# Fitting a nanobody to HPr

An arginine stands out on one helix of our target, the phosphocarrier protein HPr from Bacillaceae. It offers a positive charge, hydrogen-bond donors and a long stalk to lean on. What should a nanobody set against it and its neighbours?

Target sequence: MIEKEITVTIENGLHARPAADFVKKVNQYKSKVELMIGDRRINAKSILQLMSVAIMEGQTIKVMTDGEDEKDALAFIDSFLQSGKES

Starting nanobody: DVQLVESGGGLVQAGGSLRLSCAASGFTFKNLLDYWGRQAPGKGREWVSGIEDDSGDTAYASSVKGRFTISRDNAKNTLYLQMNNLKPEDTALYYCAKLVDDPSVPGPDSIYEYWGQGTQVTVSS

Every structure and binding effect here comes from computation, with nothing measured. Numbering runs sequentially along each chain, without an antibody scheme. Target residues are marked HPr; all others are the nanobody's. Each trial modifies the working design, the best so far.

## Trial 1

Would a variant with Leu32 to Met and Pro108 to Asp outcompete the starting design?

Prediction: Plausibly not; they look evenly matched.

In CDR1, Met32 settles against HPr Ala20. In CDR3, Asp108 gives up proline's backbone hydrogen bond to HPr Arg17 and forms a salt bridge with HPr Lys25. Repulsion from nearby HPr Asp21 may offset the gains. Neither substitution is kept.

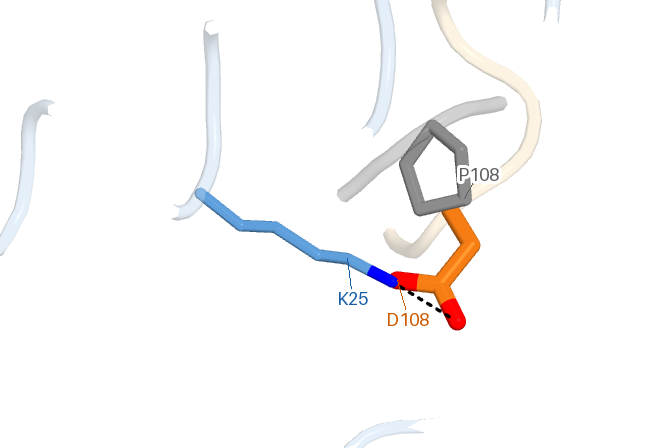
Pro108 to Asp near HPr Lys25, with the old side chain gray, the new orange and the target blue. Each close-up shows one of several predicted models, with close polar atoms joined by dashes; the text follows the consensus of the predictions, so the two can differ.

## Trial 2

What happens to binding with Glu52 to Asp and Thr58 to Arg?

Prediction: It probably stays level.

In CDR2, the shorter Asp52 still touches HPr Leu48 but loses contact with HPr Ile47 and a hydrogen bond to HPr Ser46. Position 58 only grazes the target either way. The working design stands.

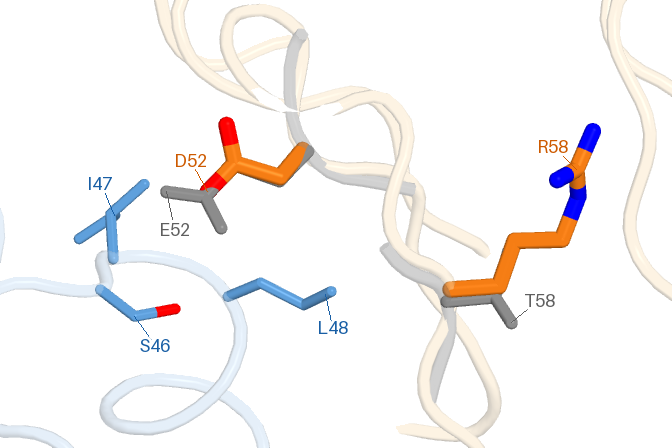
Glu52 to Asp and Thr58 to Arg, with HPr Ser46, Ile47 and Leu48.

## Trial 3

What's the verdict on Leu32 to Phe, Asp57 to Asn, Leu99 to Tyr and Asp101 to Trp?

Prediction: Unfavorable, with far weaker binding.

The variant cannot be placed reliably. In the working design, Leu99 rests on HPr Ile47 and Asp101 pairs with HPr Lys24, so added bulk and lost charge are both suspects.

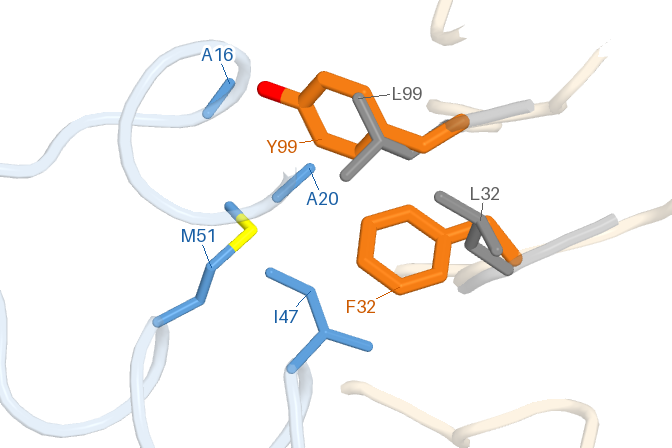
Leu99 to Tyr and Leu32 to Phe, overlaid on the earlier pose near HPr Ala20 and Ile47.

## Trial 4

How do Thr58 to Met and Pro108 to Arg look for binding?

Prediction: Unremarkable, with binding about unchanged.

Arg108 forms a salt bridge with HPr Asp21 but loses the backbone bond to HPr Arg17, perhaps an even exchange. Met58 stays peripheral. Neither is retained.

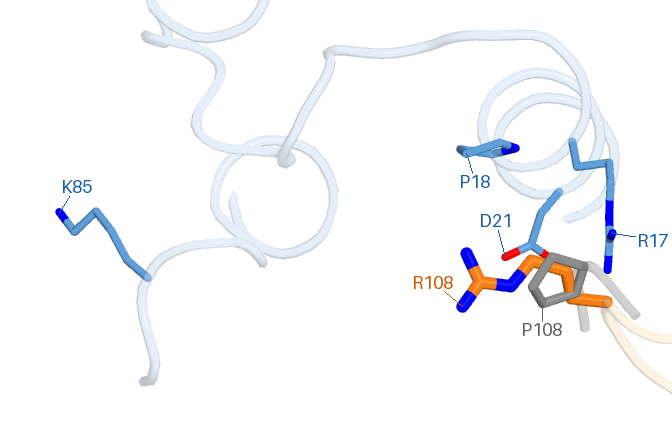
Pro108 to Arg, with HPr Arg17 and Asp21.

## Trial 5

Would Asp54 to Glu with Gly107 to Trp outcompete the working design?

Prediction: Yes, plausibly it would.

Where glycine has no lasting contact, Trp107 in CDR3 lies across HPr Ala20, Asp21 and Lys24. The surface buried by its broad ring may outweigh the bonds that Asp101 and Ser110 lose to HPr Lys24. Position 54 stays off the target, though its effect is not separated. Both substitutions carry forward.

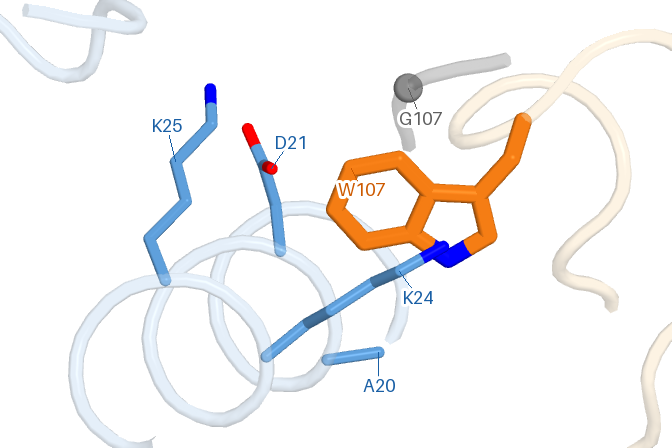
Gly107 to Trp, with HPr Ala20, Asp21, Lys24 and Lys25.

## Trial 6

What happens when the binder carries Leu33 to Tyr and Trp107 to Tyr?

Prediction: Binding probably deteriorates sharply.

No dependable complex emerges. Leu33 in CDR1 normally nestles against HPr Leu48 and Met51, where tyrosine may be too large or polar. At 107, tyrosine offers less ring surface.

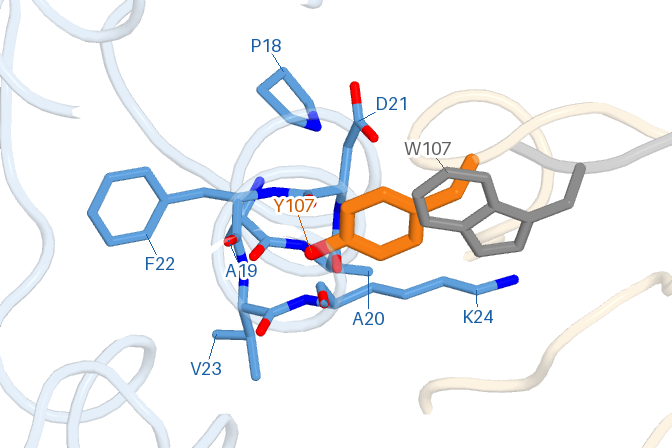
Trp107 to Tyr, overlaid on the earlier pose near HPr Ala20, Asp21 and Lys24.

## Trial 7

What's the verdict on Asp57 to Val and Ile111 to Asp?

Prediction: Unfavorable, with much weaker binding.

The variant's placement is uncertain. Asp57 only brushes the target, whereas Ile111 in CDR3 covers HPr Arg17 and Ala20. Burying a charge there may be costly, even beside arginine.

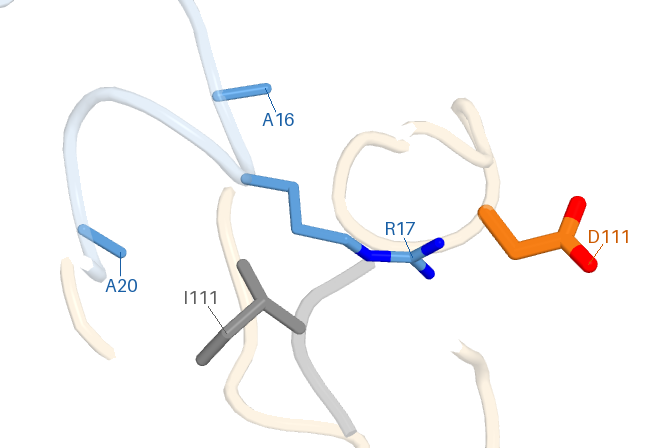
Ile111 to Asp, overlaid on the earlier pose near HPr Ala16, Arg17 and Ala20.

## Trial 8

How does Ser110 to Gly look for binding?

Prediction: Promising; binding improves.

Neither residue holds a target contact, but Pro108 now leans on HPr Arg17 and Glu113 hydrogen-bonds to HPr His15. Glycine's backbone freedom may let CDR3 settle better. Gly110 joins the working design.

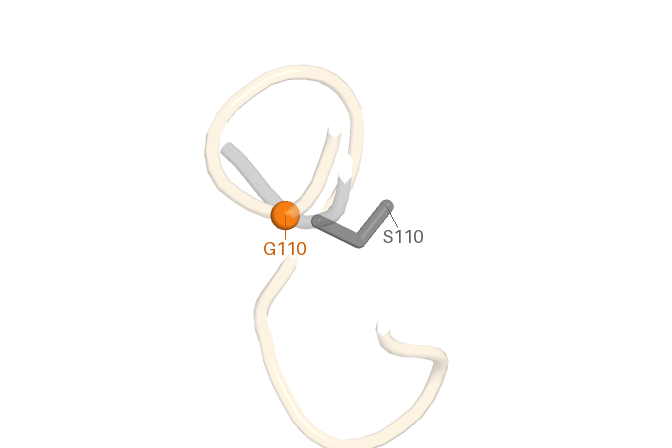
Ser110 to Gly, with no target residue close enough to draw.

## Trial 9

Would Gly50 to Ser with Asp57 to Thr outcompete the working design?

Prediction: No, plausibly it would lose badly.

Both original CDR2 residues merely skim HPr Leu48, and the variant has no trustworthy placement. The contacts do not explain this loss.

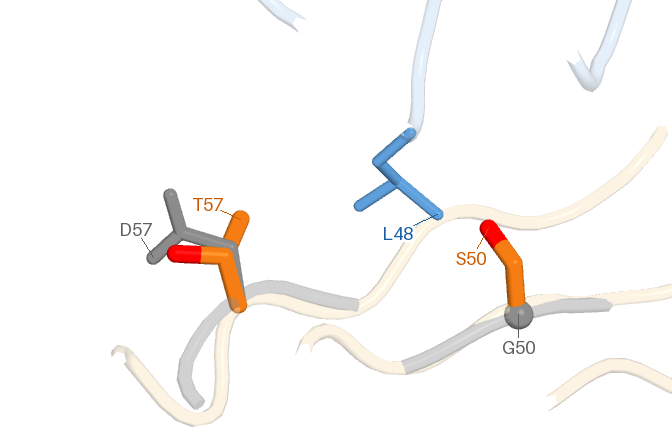
Gly50 to Ser and Asp57 to Thr, overlaid on the earlier pose near HPr Leu48.

## Trial 10

What happens with Leu33 to Ser, Leu99 to Val, Asp109 to Tyr and Ile111 to Gln?

Prediction: Binding probably falls steeply.

The new arrangement is unresolved. Leu33, Leu99 and Ile111 supply nonpolar contact to a surface including HPr Ala16, Ala20, Ile47 and Leu48. Smaller or more polar replacements plausibly erode it.

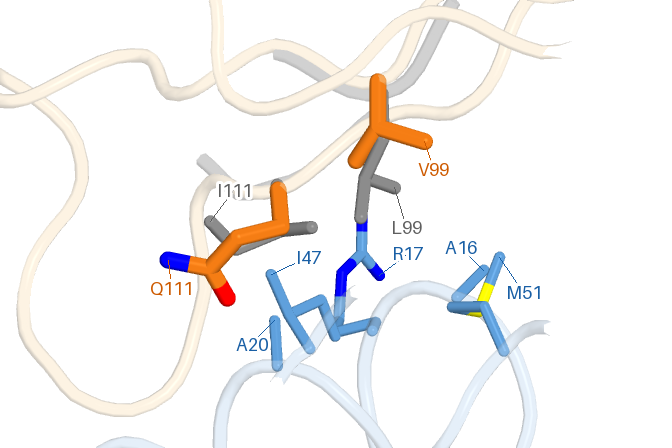
Ile111 to Gln and Leu99 to Val, overlaid on the earlier pose near HPr Ala16, Arg17 and Ile47.

## Trial 11

What's the verdict on Glu52 to Asp, Ala59 to Val, Trp107 to Tyr and Pro108 to Asn?

Prediction: Unfavorable, with far weaker binding.

Tyr107 loses tryptophan's hold on HPr Ala20, Asp21 and Lys24. Positions 108 and 109 lose backbone bonds to HPr Arg17, and Asp109 approaches the like-charged HPr Asp21. Val59's added contact with HPr Ser52 apparently cannot compensate.

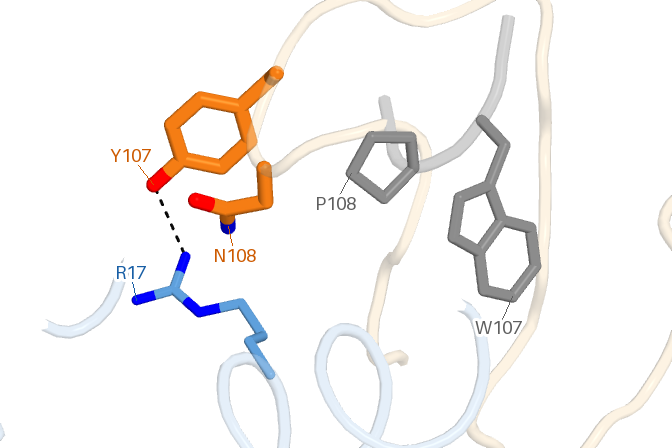
Trp107 to Tyr and Pro108 to Asn, with HPr Arg17.

## Trial 12

How do Leu99 to Ile, Pro103 to Leu, Pro106 to Glu and Glu113 to Val look?

Prediction: Promising; binding strengthens.

Ile99 keeps HPr Ala16 but leaves HPr Ile47, which Leu33 picks up. Val113 exchanges the bond to HPr His15 for contact with HPr Arg17. Leu103 and Glu106 make little or no contact, yet replacing prolines may reshape CDR3: Trp107 now leaves HPr Ala20 and reaches HPr Phe76 and Phe80. All four carry forward, sharing the credit.

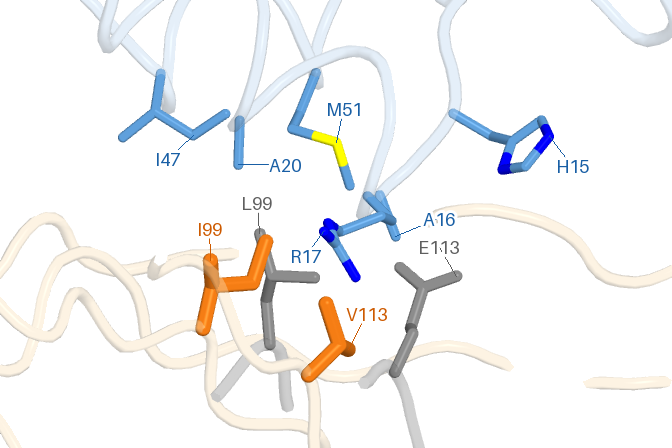
Leu99 to Ile and Glu113 to Val, with HPr His15, Ala16, Arg17 and Ile47.

## Trial 13

Would Leu33 to Val, Glu54 to Asp, Trp107 to Asp and Val113 to Glu together beat the working design?

Prediction: No, plausibly they would lose heavily.

Asp107 gains a salt bridge with HPr Lys24 but abandons the target's phenylalanines. Val33 loses HPr Leu48, and Glu113 scarcely reaches HPr Ala16 and Arg17. The charge pair seems a poor exchange for that packing.

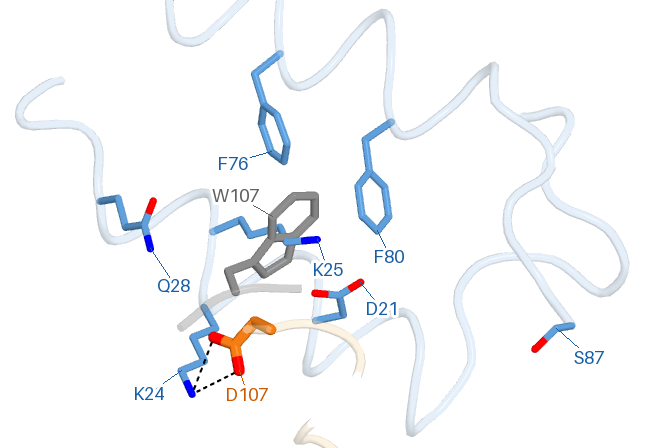
Trp107 to Asp, with HPr Lys24, Phe76 and Phe80.

## Trial 14

What happens with just Leu33 to Val and Trp107 to Asp?

Prediction: Binding probably deteriorates greatly.

Val33 again loses HPr Leu48, Asp107 hardly meets the target, and backbone bonds from Val105 and Asp109 to HPr Lys24 disappear. This pair suffices for a large predicted loss, though their shares remain unknown.

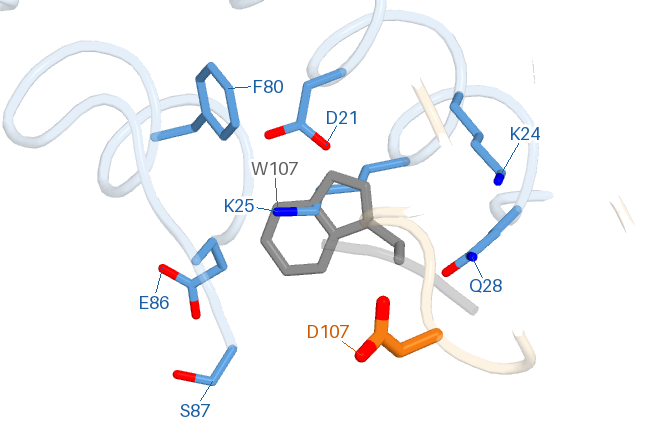
Trp107 to Asp, with HPr Asp21, Lys24 and Phe80.

## Trial 15

What's the verdict on Ile51 to Trp, Asp102 to Asn, Trp107 to Asn and Pro108 to Arg?

Prediction: Unfavorable, with much weaker binding.

Asn102 and Asn107 find no lasting partner, while Trp51 and Arg108 stay marginal. Val105 and Asp109 again release HPr Lys24, suggesting that this stretch of CDR3 lifts away.

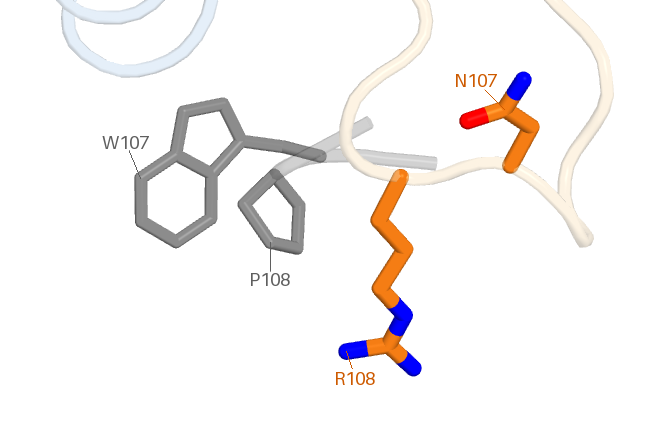
Trp107 to Asn and Pro108 to Arg, with no target residue close enough to draw.

## Trial 16

How do Trp107 to Gln and Pro108 to Met look?

Prediction: Poor; binding weakens severely.

Met108 gains a backbone bond to HPr Arg17, but Gln107 only skims HPr Asp21 and Lys24, and Glu52 and Asp109 lose hydrogen bonds. A flexible amide probably cannot replace a broad ring.

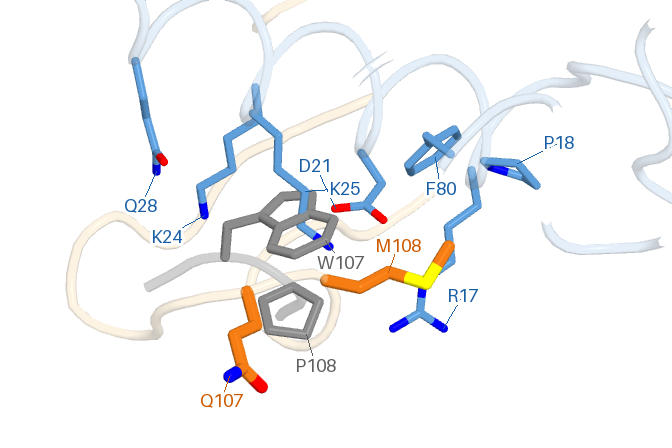
Trp107 to Gln and Pro108 to Met, with HPr Arg17, Asp21 and Lys24.

## Trial 17

Would the Asp102 to Glu variant outcompete the working design?

Prediction: No, plausibly it would fall far behind.

Asp102 only grazes HPr Lys24. Yet lengthening it removes that touch, Val105's bond to the same lysine and Trp107's bond to the HPr Asp21 backbone. Aspartate may support the loop's shape.

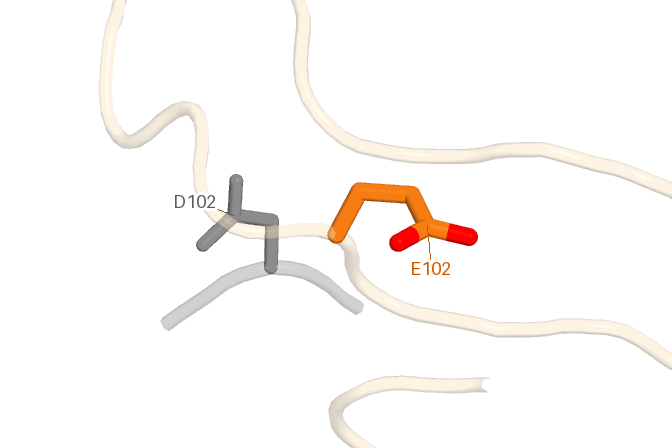
Asp102 to Glu, with no target residue close enough to draw.

## Trial 18

What happens with Val105 to Ile and Val113 to Asn?

Prediction: Binding probably drops sharply.

Ile105 loses the backbone bond to HPr Lys24, and Asn113 loses HPr Arg17. Trp107 also gives up HPr Phe76 and its hydrogen bond, so the disturbance seems to spread along CDR3.

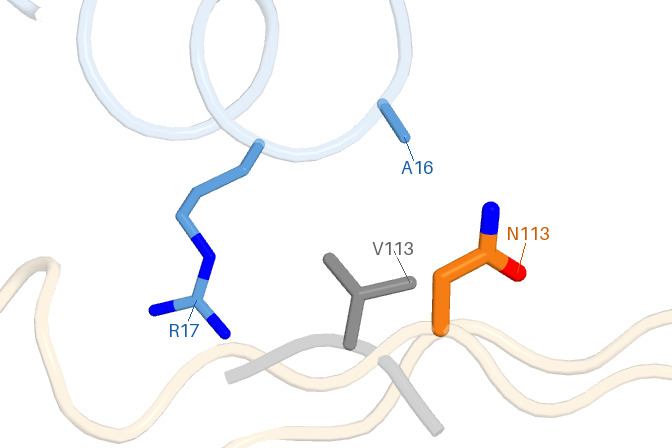
Val113 to Asn, with HPr Ala16 and Arg17.

## What does HPr want from a binder?

The best design comes from trial 12 and is predicted to bind far better than the start. It carries Asp54 to Glu, Leu99 to Ile, Pro103 to Leu, Pro106 to Glu, Gly107 to Trp, Ser110 to Gly and Glu113 to Val.

Final nanobody: DVQLVESGGGLVQAGGSLRLSCAASGFTFKNLLDYWGRQAPGKGREWVSGIEDESGDTAYASSVKGRFTISRDNAKNTLYLQMNNLKPEDTALYYCAKIVDDLSVEWPDGIYVYWGQGTQVTVSS

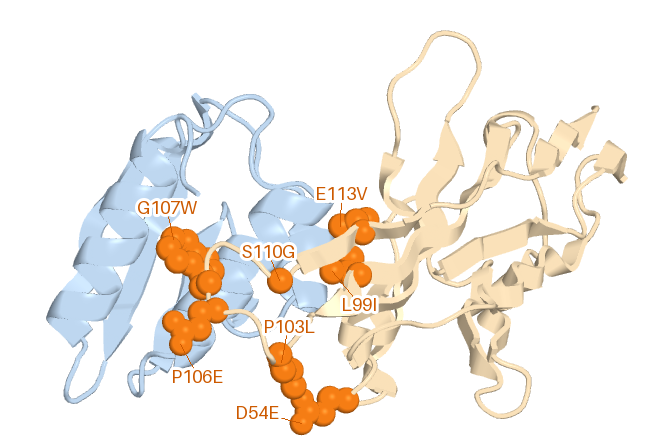
The final complex, with HPr pale blue, the nanobody pale orange and substituted side chains as orange spheres.

The predictions favor nonpolar side chains around HPr Ala16, Arg17 and Ala20, supplied by Ile99, Ile111 and Val113. They also favor a large aromatic, Trp107, reaching across HPr Lys24 and Lys25 to HPr Phe76 and Phe80. Every variant replacing it fares far worse, although none changes it alone. HPr Lys24 also takes a salt bridge from Asp101 and backbone bonds from Val105 and Asp109.

Along HPr Ile47, Leu48, Met51 and Ser52, the modelled interface relies on hydrophobic and aromatic residues: Leu33, Tyr35, Ala59 and framework Trp47. Glu52's hydrogen bond to HPr Ser46 appears more negotiable.

The predictions discourage trading this packing for polar or charged groups, and new salt bridges from position 108 bring no evident gain. They also favor flexible Gly110 and short, acidic Asp102, which hardly meet HPr but may position the loop that does.